# A helical minibinder on a sigma factor

The surface this binder covers is mostly helical, with patches of aliphatic and aromatic side chains bordered by charged ones. It belongs to a sigma-70 family RNA polymerase sigma factor from Spirosomataceae, possibly a single domain of it.

Target sequence: MKPLFQDDTELLNRLKDDDRSAFEVMYRRHWQQLYDFALMKTHDADVAEEIIQDLFVTIWEKRESLHIQNLRSYLFTAVRNRVIDHYKEKIFAEIDNIEPPQAPEYSFFLEELEATMQHSIAKLPIKTQRIFLLNRFEGHTVRQISTELNLPERTVEYHITQALRIMKTLLKEFIAPCLVAFVSSIY

The binder has 67 residues and meets the target with two helices.

Starting design: EEDFLKILEKLLKIYRKYAKLFKKQEKKSKNREKVRKEFRNFSRFIRFQISIAIDLYRREQKKKKKQ

Computed backbone of the complex, before any changes:
């Protein structure tokens, strides 16, 4: 009789060998804490249950490619990201209910927001601008951009992250003025 | 450490407030198409801001976990 519960590292190694018993032990050991966390953040028992179930299905499906150093930390991070996705979908659904999109977002962004966004984008180095535009407005992945521009994926990631940091700083400066400008254009 | 989710909900409350102002202005305006276009641009700007904030938050959280 060997205990399957001694070490998360042992469970993860057995999971890579398609050990369904190890997967079940992992699920039973962690489920309640993850569910309580998801419930606390979503305030919806059905959503919280779905998040946890989908997470463990994903872990089983991707078990061979997972590189987990701390299982508990990985699991809570994954739940938090799924909670964020739930809120994103909830917020975007409400915006779409009031003003549904009529065309692909990237084409309207370039036409409708060009002046507002050019101020922020103009502060980026030219290579960073090109990478950011490909990723954000043309929907290209890091891998696609890496291939198209003959750059390492690590370099493409660096430029995207740098662009987002600069845009985050400028976003804080533009949210309030954009609201004021909109209100002023009405009155 | 402020809860990032609460910030997103605050942005939605702000959006709802100005959606009400849009509907009031649309009823009064002689150029309803212009008012609709301005609100559409505002809506897309808010969506873009939320997408950027989430993407950056996730990238920064991923960076902290690797430390």
């Amino acid at each position: 009789m060997k205990p399957l519960f001694q070490d998360d590292t042992e469970l993860l190694n057995r999971l890579k060998d398609d050990d369904r018993s190890a997967f079940e032990v992992m699920y039973r050991r962690h489920w309640q804490q993850l569910y309580d966390f998801a419930l606390m953040k979503t305030h919806d028992a059905d959503v919280a249950e779905e998040i946890i179930q989908d997470l463990f299905v994903t872990i089983w499906e991707k078990r061979e490619s997972l590189h987990i150093q701390n299982l508990r930390s990985y699991l809570f991070t994954a739940v938090r990201n799924r909670v964020i996705d739930h809120y994103k979908e909830k917020i975007f659904a409400e915006i779409d209910n009031i003003e549904p999109p009529q065309a692909p977002e990237y084409s309207f962004f370039l036409e409708e927001l060009e002046a507002t966004m050019q101020h922020s984008i103009a502060k980026l180095p030219i290579k960073t601008q090109r990478i950011f535009l490909l990723n954000r407005f043309e929907g290209h992945t890091v891998r696609q951009i890496s291939t198209e521009l003959n750059l390492p994926e690590r370099t493409v990631e660096y430029h995207i992250t740098q662009a987002l940091r600069i845009m985050k700083t400028l976003l804080k400066e533009f949210i309030a003025p954009c609201l004021v400008a909109f209100v002023s254009s009405i009155y | 450490e402020e809860d990032f989710l609460k910030i997103l909900e605050k942005l939605l409350k702000i959006y709802r407030k100005y959606a009400k102002l849009f509907k009031k202005q649309e009823k009064k305006s002689k150029n309803r198409e212009k008012v609709r276009k301005e609100f559409r641009n505002f809506s897309r700007f808010i969506r873009f801001q939320i997408s950027i904030a989430i993407d950056l938050y996730r990238r920064e959280q991923k960076k902290k976990k690797k430390q």

All structures and outcomes here are computed predictions, and real binding may differ. Each round edits the reference, the best design so far, and is compared with it. Binder residues are given by position, while labels such as F92 belong to the target unless marked otherwise.

## The middle of helix 2

Q: Round 1 changes R to K at position 47, where arginine lies against F92 and forms a salt bridge with D96. Does the kind of positive side chain matter?

A: Predicted affinity increases, and the edit is kept. Lysine preserves both interactions and also reaches I95. Its slimmer tip may let the hydrocarbon chain settle against the nonpolar residues while still delivering the charge.

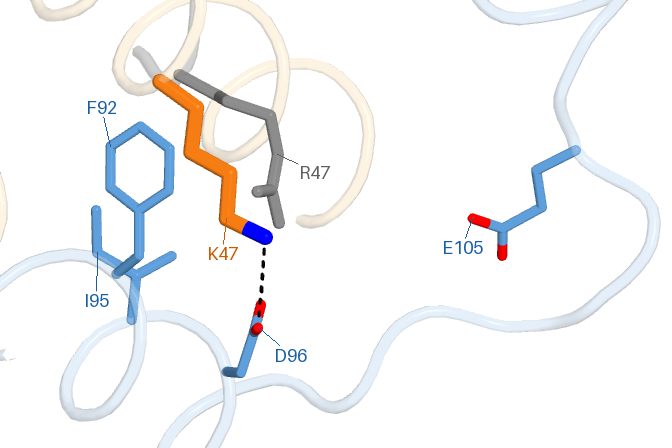
R to K at position 47 near F92, I95 and D96, with the old side chain gray, the new one orange and target residues blue. Dashes in these pictures mark polar contacts in a single prediction; a bond that most other predictions lack is treated as absent in the text.

Q: Round 2 changes Q to Y at position 49, where glutamine touches L170. What does an aromatic ring do here?

A: The design is a better predicted binder and becomes the reference. Tyrosine rests against K168 and L171 instead. Its broad ring probably covers the leucine and the lysine's hydrocarbon stem more effectively than an amide could.

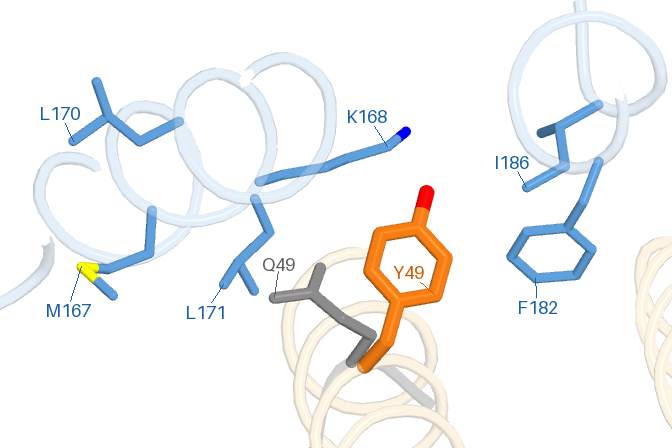
Q to Y at position 49, with K168, L170 and L171.

## Around the edges of both helices

Q: Round 3 changes K to F at position 10 in helix 1, where lysine has no lasting contact with the target. What follows?

A: Predicted affinity decreases, so lysine stays. Phenylalanine finds no stable partner either, and the contacts do not explain the loss. Exposing a greasy ring to water is one possible cost.

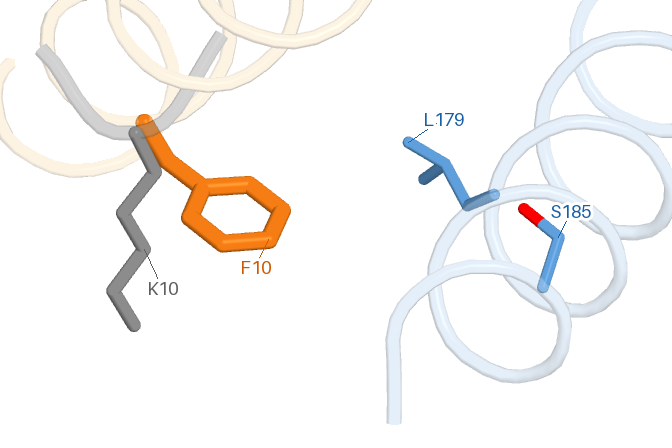
K to F at position 10, with L179 and S185.

Q: Round 4 changes I to V at position 54 in helix 2, where isoleucine touches I84 and K88. How does one carbon fewer fare?

A: The valine version is a poorer predicted binder and is dropped. It still meets I84 but no longer K88, suggesting that isoleucine's extra length helps span the two.

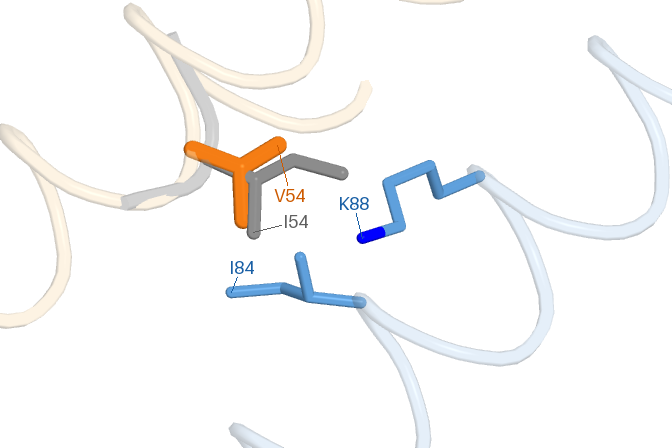
I to V at position 54, with I84 and K88.

Q: Round 5 changes K to E at position 13, Y to V at position 18, N to L at position 41 and S to N at position 43. The lysine has no regular target contact, the tyrosine touches C178 and hydrogen-bonds to its backbone, the asparagine meets F109, and the serine only grazes I95 and E99. What is the combined effect?

A: Predicted affinity increases, and all four edits carry forward. The glutamate also lacks a partner, but valine meets L179, leucine lies against E112, and the new asparagine rests on I95. The binder's K23 gains a salt bridge with E99. Closer packing may contribute, though no single edit can be credited.

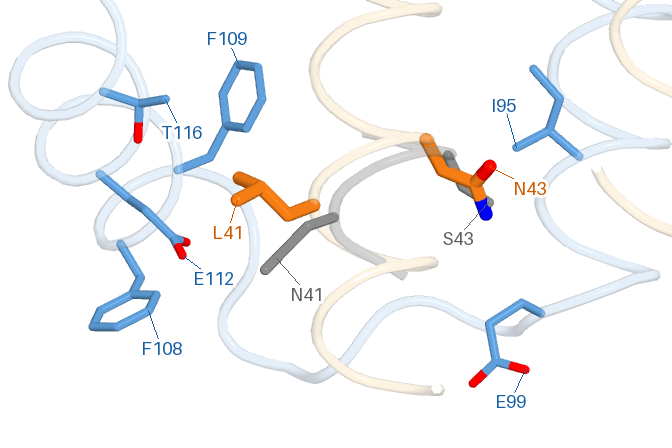
N to L at position 41 and S to N at position 43, with I95, E99, F109 and E112.

## The aromatic side chains

Q: Round 6 changes Y to F at position 15, F to A at position 42, F to L at position 45 and F to L at position 48. The tyrosine touches I95. The phenylalanines contact I175 and L179 from position 42, L113, T116 and M117 from position 45, and L113, M117, F137 and L171 from position 48. How does the set fare?

A: It is a far poorer predicted binder and is discarded. Position 15 now touches I91, I95 and I98, but alanine merely brushes L110. Position 45 retains L113 and M117, and position 48 only L171. Lost hydrophobic packing is a plausible cause, though this round cannot separate the edits.

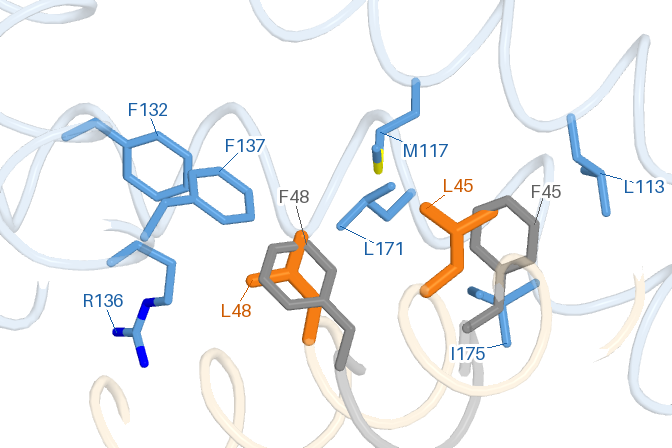
F to L at positions 45 and 48, with L113, M117, F137 and L171.

Q: Round 7 changes only F to L at position 45, replacing the ring that touches L113, T116 and M117. What happens with this edit alone?

A: Predicted affinity increases, making this the new reference. Leucine holds on to M117 and trades the other partners for F174 and I175, perhaps because a branched side chain fits this patch better. The previous loss therefore seems to come from the other edits or their combination.

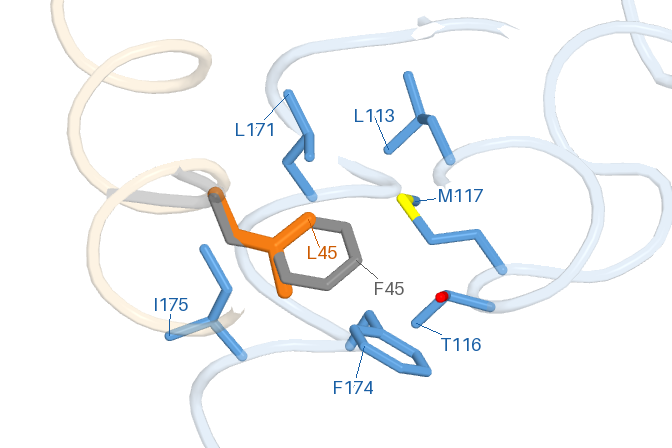
F to L at position 45, with L113, M117, F174 and I175.

## The later turns of helix 2

Q: Round 8 changes Y to A at position 57, where tyrosine lies against R80 and I84. What does trimming it do?

A: Predicted affinity decreases sharply, and tyrosine stays. The variant cannot be placed on the target with confidence, so its contacts are unknown. The ring may help anchor this end of the helix.

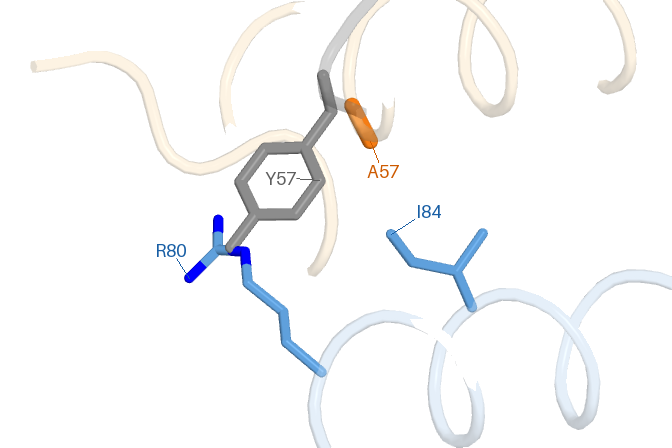
Y to A at position 57, with R80 and I84.

Q: Round 9 changes I to W at position 52, where isoleucine sits among F132, R136, L164 and K168. How does the site respond to more bulk?

A: The result is a much poorer predicted binder and is set aside. Tryptophan keeps F132 but otherwise shifts to M117, M167 and L171, while the binder's F48 loses L171 and its R44 loses a salt bridge with E112. The large ring probably disturbs the neighbouring packing.

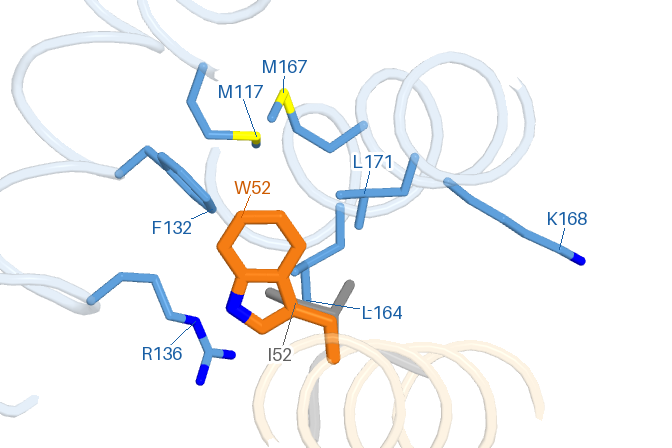
I to W at position 52, with M117, F132, M167 and L171.

Q: Round 10 changes I to D at position 52, again replacing the isoleucine beside F132, R136, L164 and K168. How does an acid fare near these basic residues?

A: Predicted affinity again decreases steeply, and isoleucine remains. Aspartate forms a salt bridge with R136 and touches L164, but loses F132 and K168. Together, these rounds suggest that the pocket suits a medium-sized nonpolar residue, whose fit a salt bridge cannot replace.

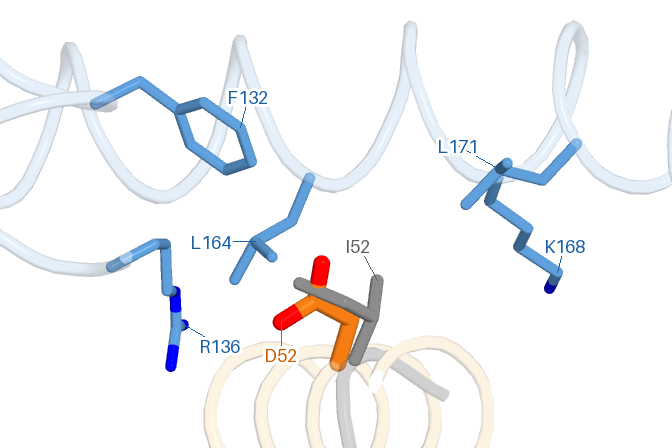
I to D at position 52, with F132, R136, L164 and K168.

Q: Round 11 changes D to P at position 55, where aspartate pairs with R136 and touches L164. What is the effect?

A: This is a far poorer predicted binder, so the reference stands. Proline makes only glancing contact with either residue. It removes the charge and lacks the backbone NH that a helix uses for hydrogen bonding, and either could account for the loss.

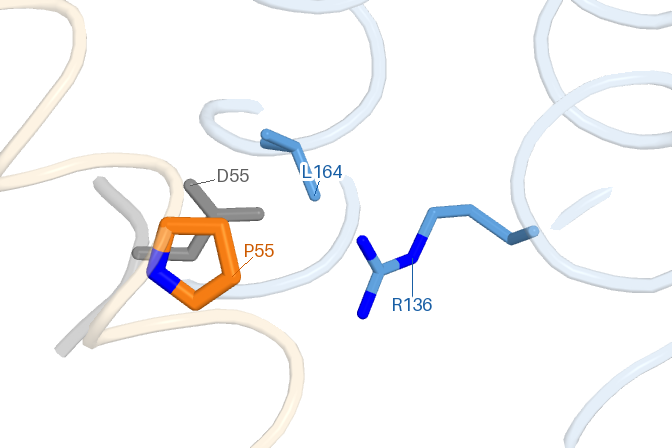
D to P at position 55, with R136 and L164.

## The middle of helix 1

Q: Round 12 changes only Y to F at position 15, where tyrosine rests on I95. Does the hydroxyl matter?

A: Predicted affinity decreases greatly, and the edit is dropped. Phenylalanine touches I91 and I98 as well as I95, so its own contacts do not explain the result. Elsewhere, the binder's L5 and E9 lose Y87 and its K23 loses the bridge to E99, but the same shift accompanies unrelated edits, including the previous two. This edit may also have contributed to the loss in round 6.

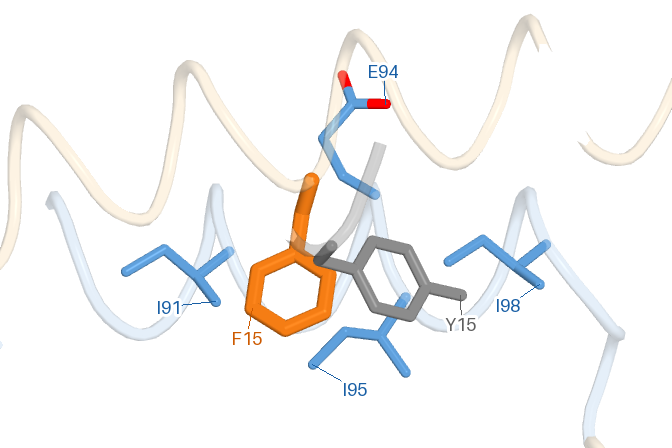
Y to F at position 15, with I91, I95 and I98.

Q: Round 13 changes R to N at position 16, where arginine forms a salt bridge with E94. How does a neutral side chain compare?

A: It gives a much poorer predicted binder and is not kept. Asparagine hardly reaches E94 or I98, so losing the salt bridge and the side chain's length is the likely cost.

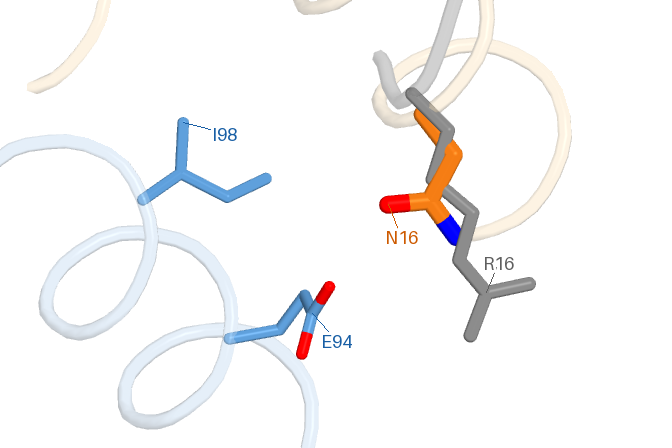
R to N at position 16, with E94 and I98.

Q: Round 14 changes R to E at position 16, reversing the charge that pairs with E94. What happens?

A: Predicted affinity decreases, though less than with asparagine, and arginine stays. Glutamate lies against E94 despite their like charges. Both replacements lose the salt bridge, which probably explains the shared decline. Repulsion cannot explain their order, though glutamate's greater reach and helix preference might.

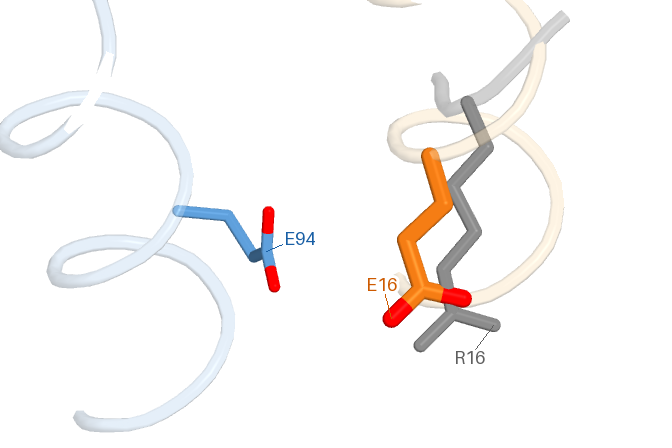
R to E at position 16, with E94.

## The hydrophobic face and the binder's tail

Q: Round 15 changes F to V at position 22, L to V at position 45, F to E at position 48 and K to P at position 63. Position 22 touches F182, position 45 meets M117, F174 and I175, and position 48 contacts F109, L113, F137 and L171. The lysine sits near the similarly charged R165. Where does the balance fall?

A: Predicted affinity decreases sharply, and none of the edits is kept. Position 22 still touches F182, position 45 meets L113 and I175, glutamate retains only L171, and proline has no consistent partner. A charge in the hydrophobic patch is a plausible cost, but its share is not isolated.

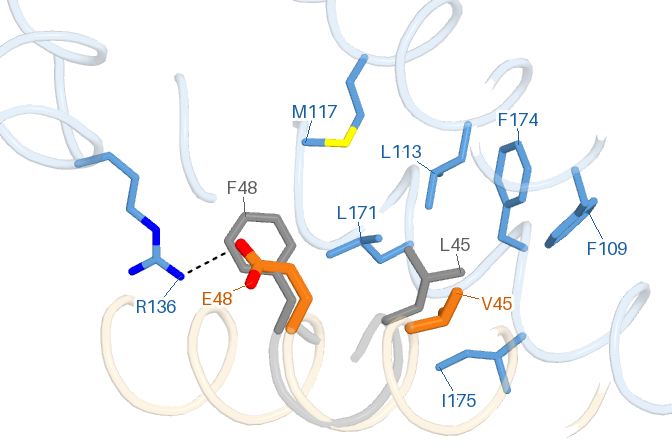
L to V at position 45 and F to E at position 48, with F109, L113, L171 and I175.

Q: Round 16 changes K to Y at position 65, where lysine hydrogen-bonds to T77. What does a ring do near the chain's end?

A: Predicted affinity is essentially unchanged, so the reference stays. Tyrosine lies against S73 instead, apparently exchanging one peripheral contact for another of similar value.

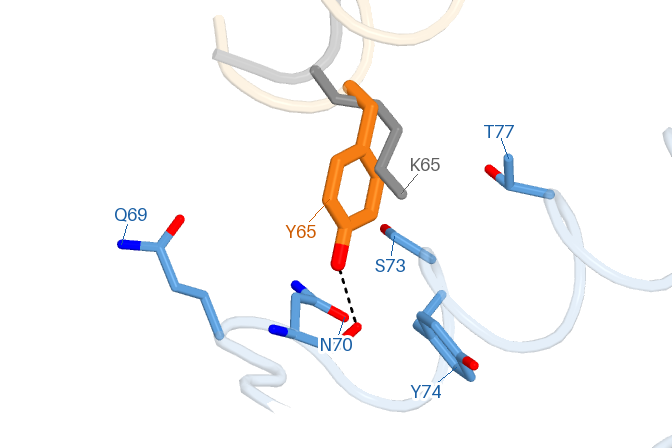
K to Y at position 65, with S73 and T77.

## What this surface favors

The best design is the reference from round 7, which carries the edits of rounds 1, 2, 5 and 7. It is a far better predicted binder than the start, with a confidently modelled interface.

Final design: EEDFLKILEKLLEIYRKVAKLFKKQEKKSKNREKVRKEFRLFNRLIKFYISIAIDLYRREQKKKKKQ

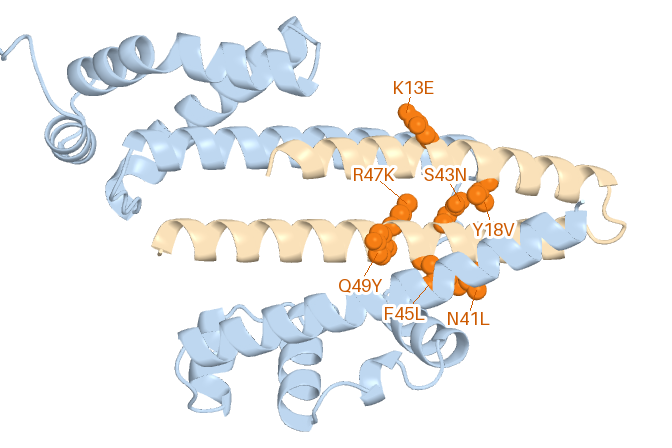
The final complex, with the target pale blue, the binder pale orange and side chains that differ from the start as orange spheres.

Along helix 2, the predictions favor nonpolar side chains matched to their sites: leucine at position 45 against M117, F174 and I175, isoleucine at position 52 beside F132 and L164, and isoleucine at position 54 spanning I84 and K88. Phenylalanines at positions 42 and 48 also cover hydrophobic patches, although neither is tested alone. Tyrosine is favored at position 49 against K168 and L171, at position 57 against R80 and I84, and at position 15 in helix 1 against I95.

Around this packing, the predictions favor complementary charges: arginine at position 16 for E94, lysine at position 47 for D96, and aspartate at position 55 for R136. They disfavor a bulky ring or an acid at position 52, shorter side chains at positions 54 and 57, proline at position 55, and phenylalanine at position 10 or 15. Touching more target residues or adding a salt bridge does not by itself raise predicted affinity.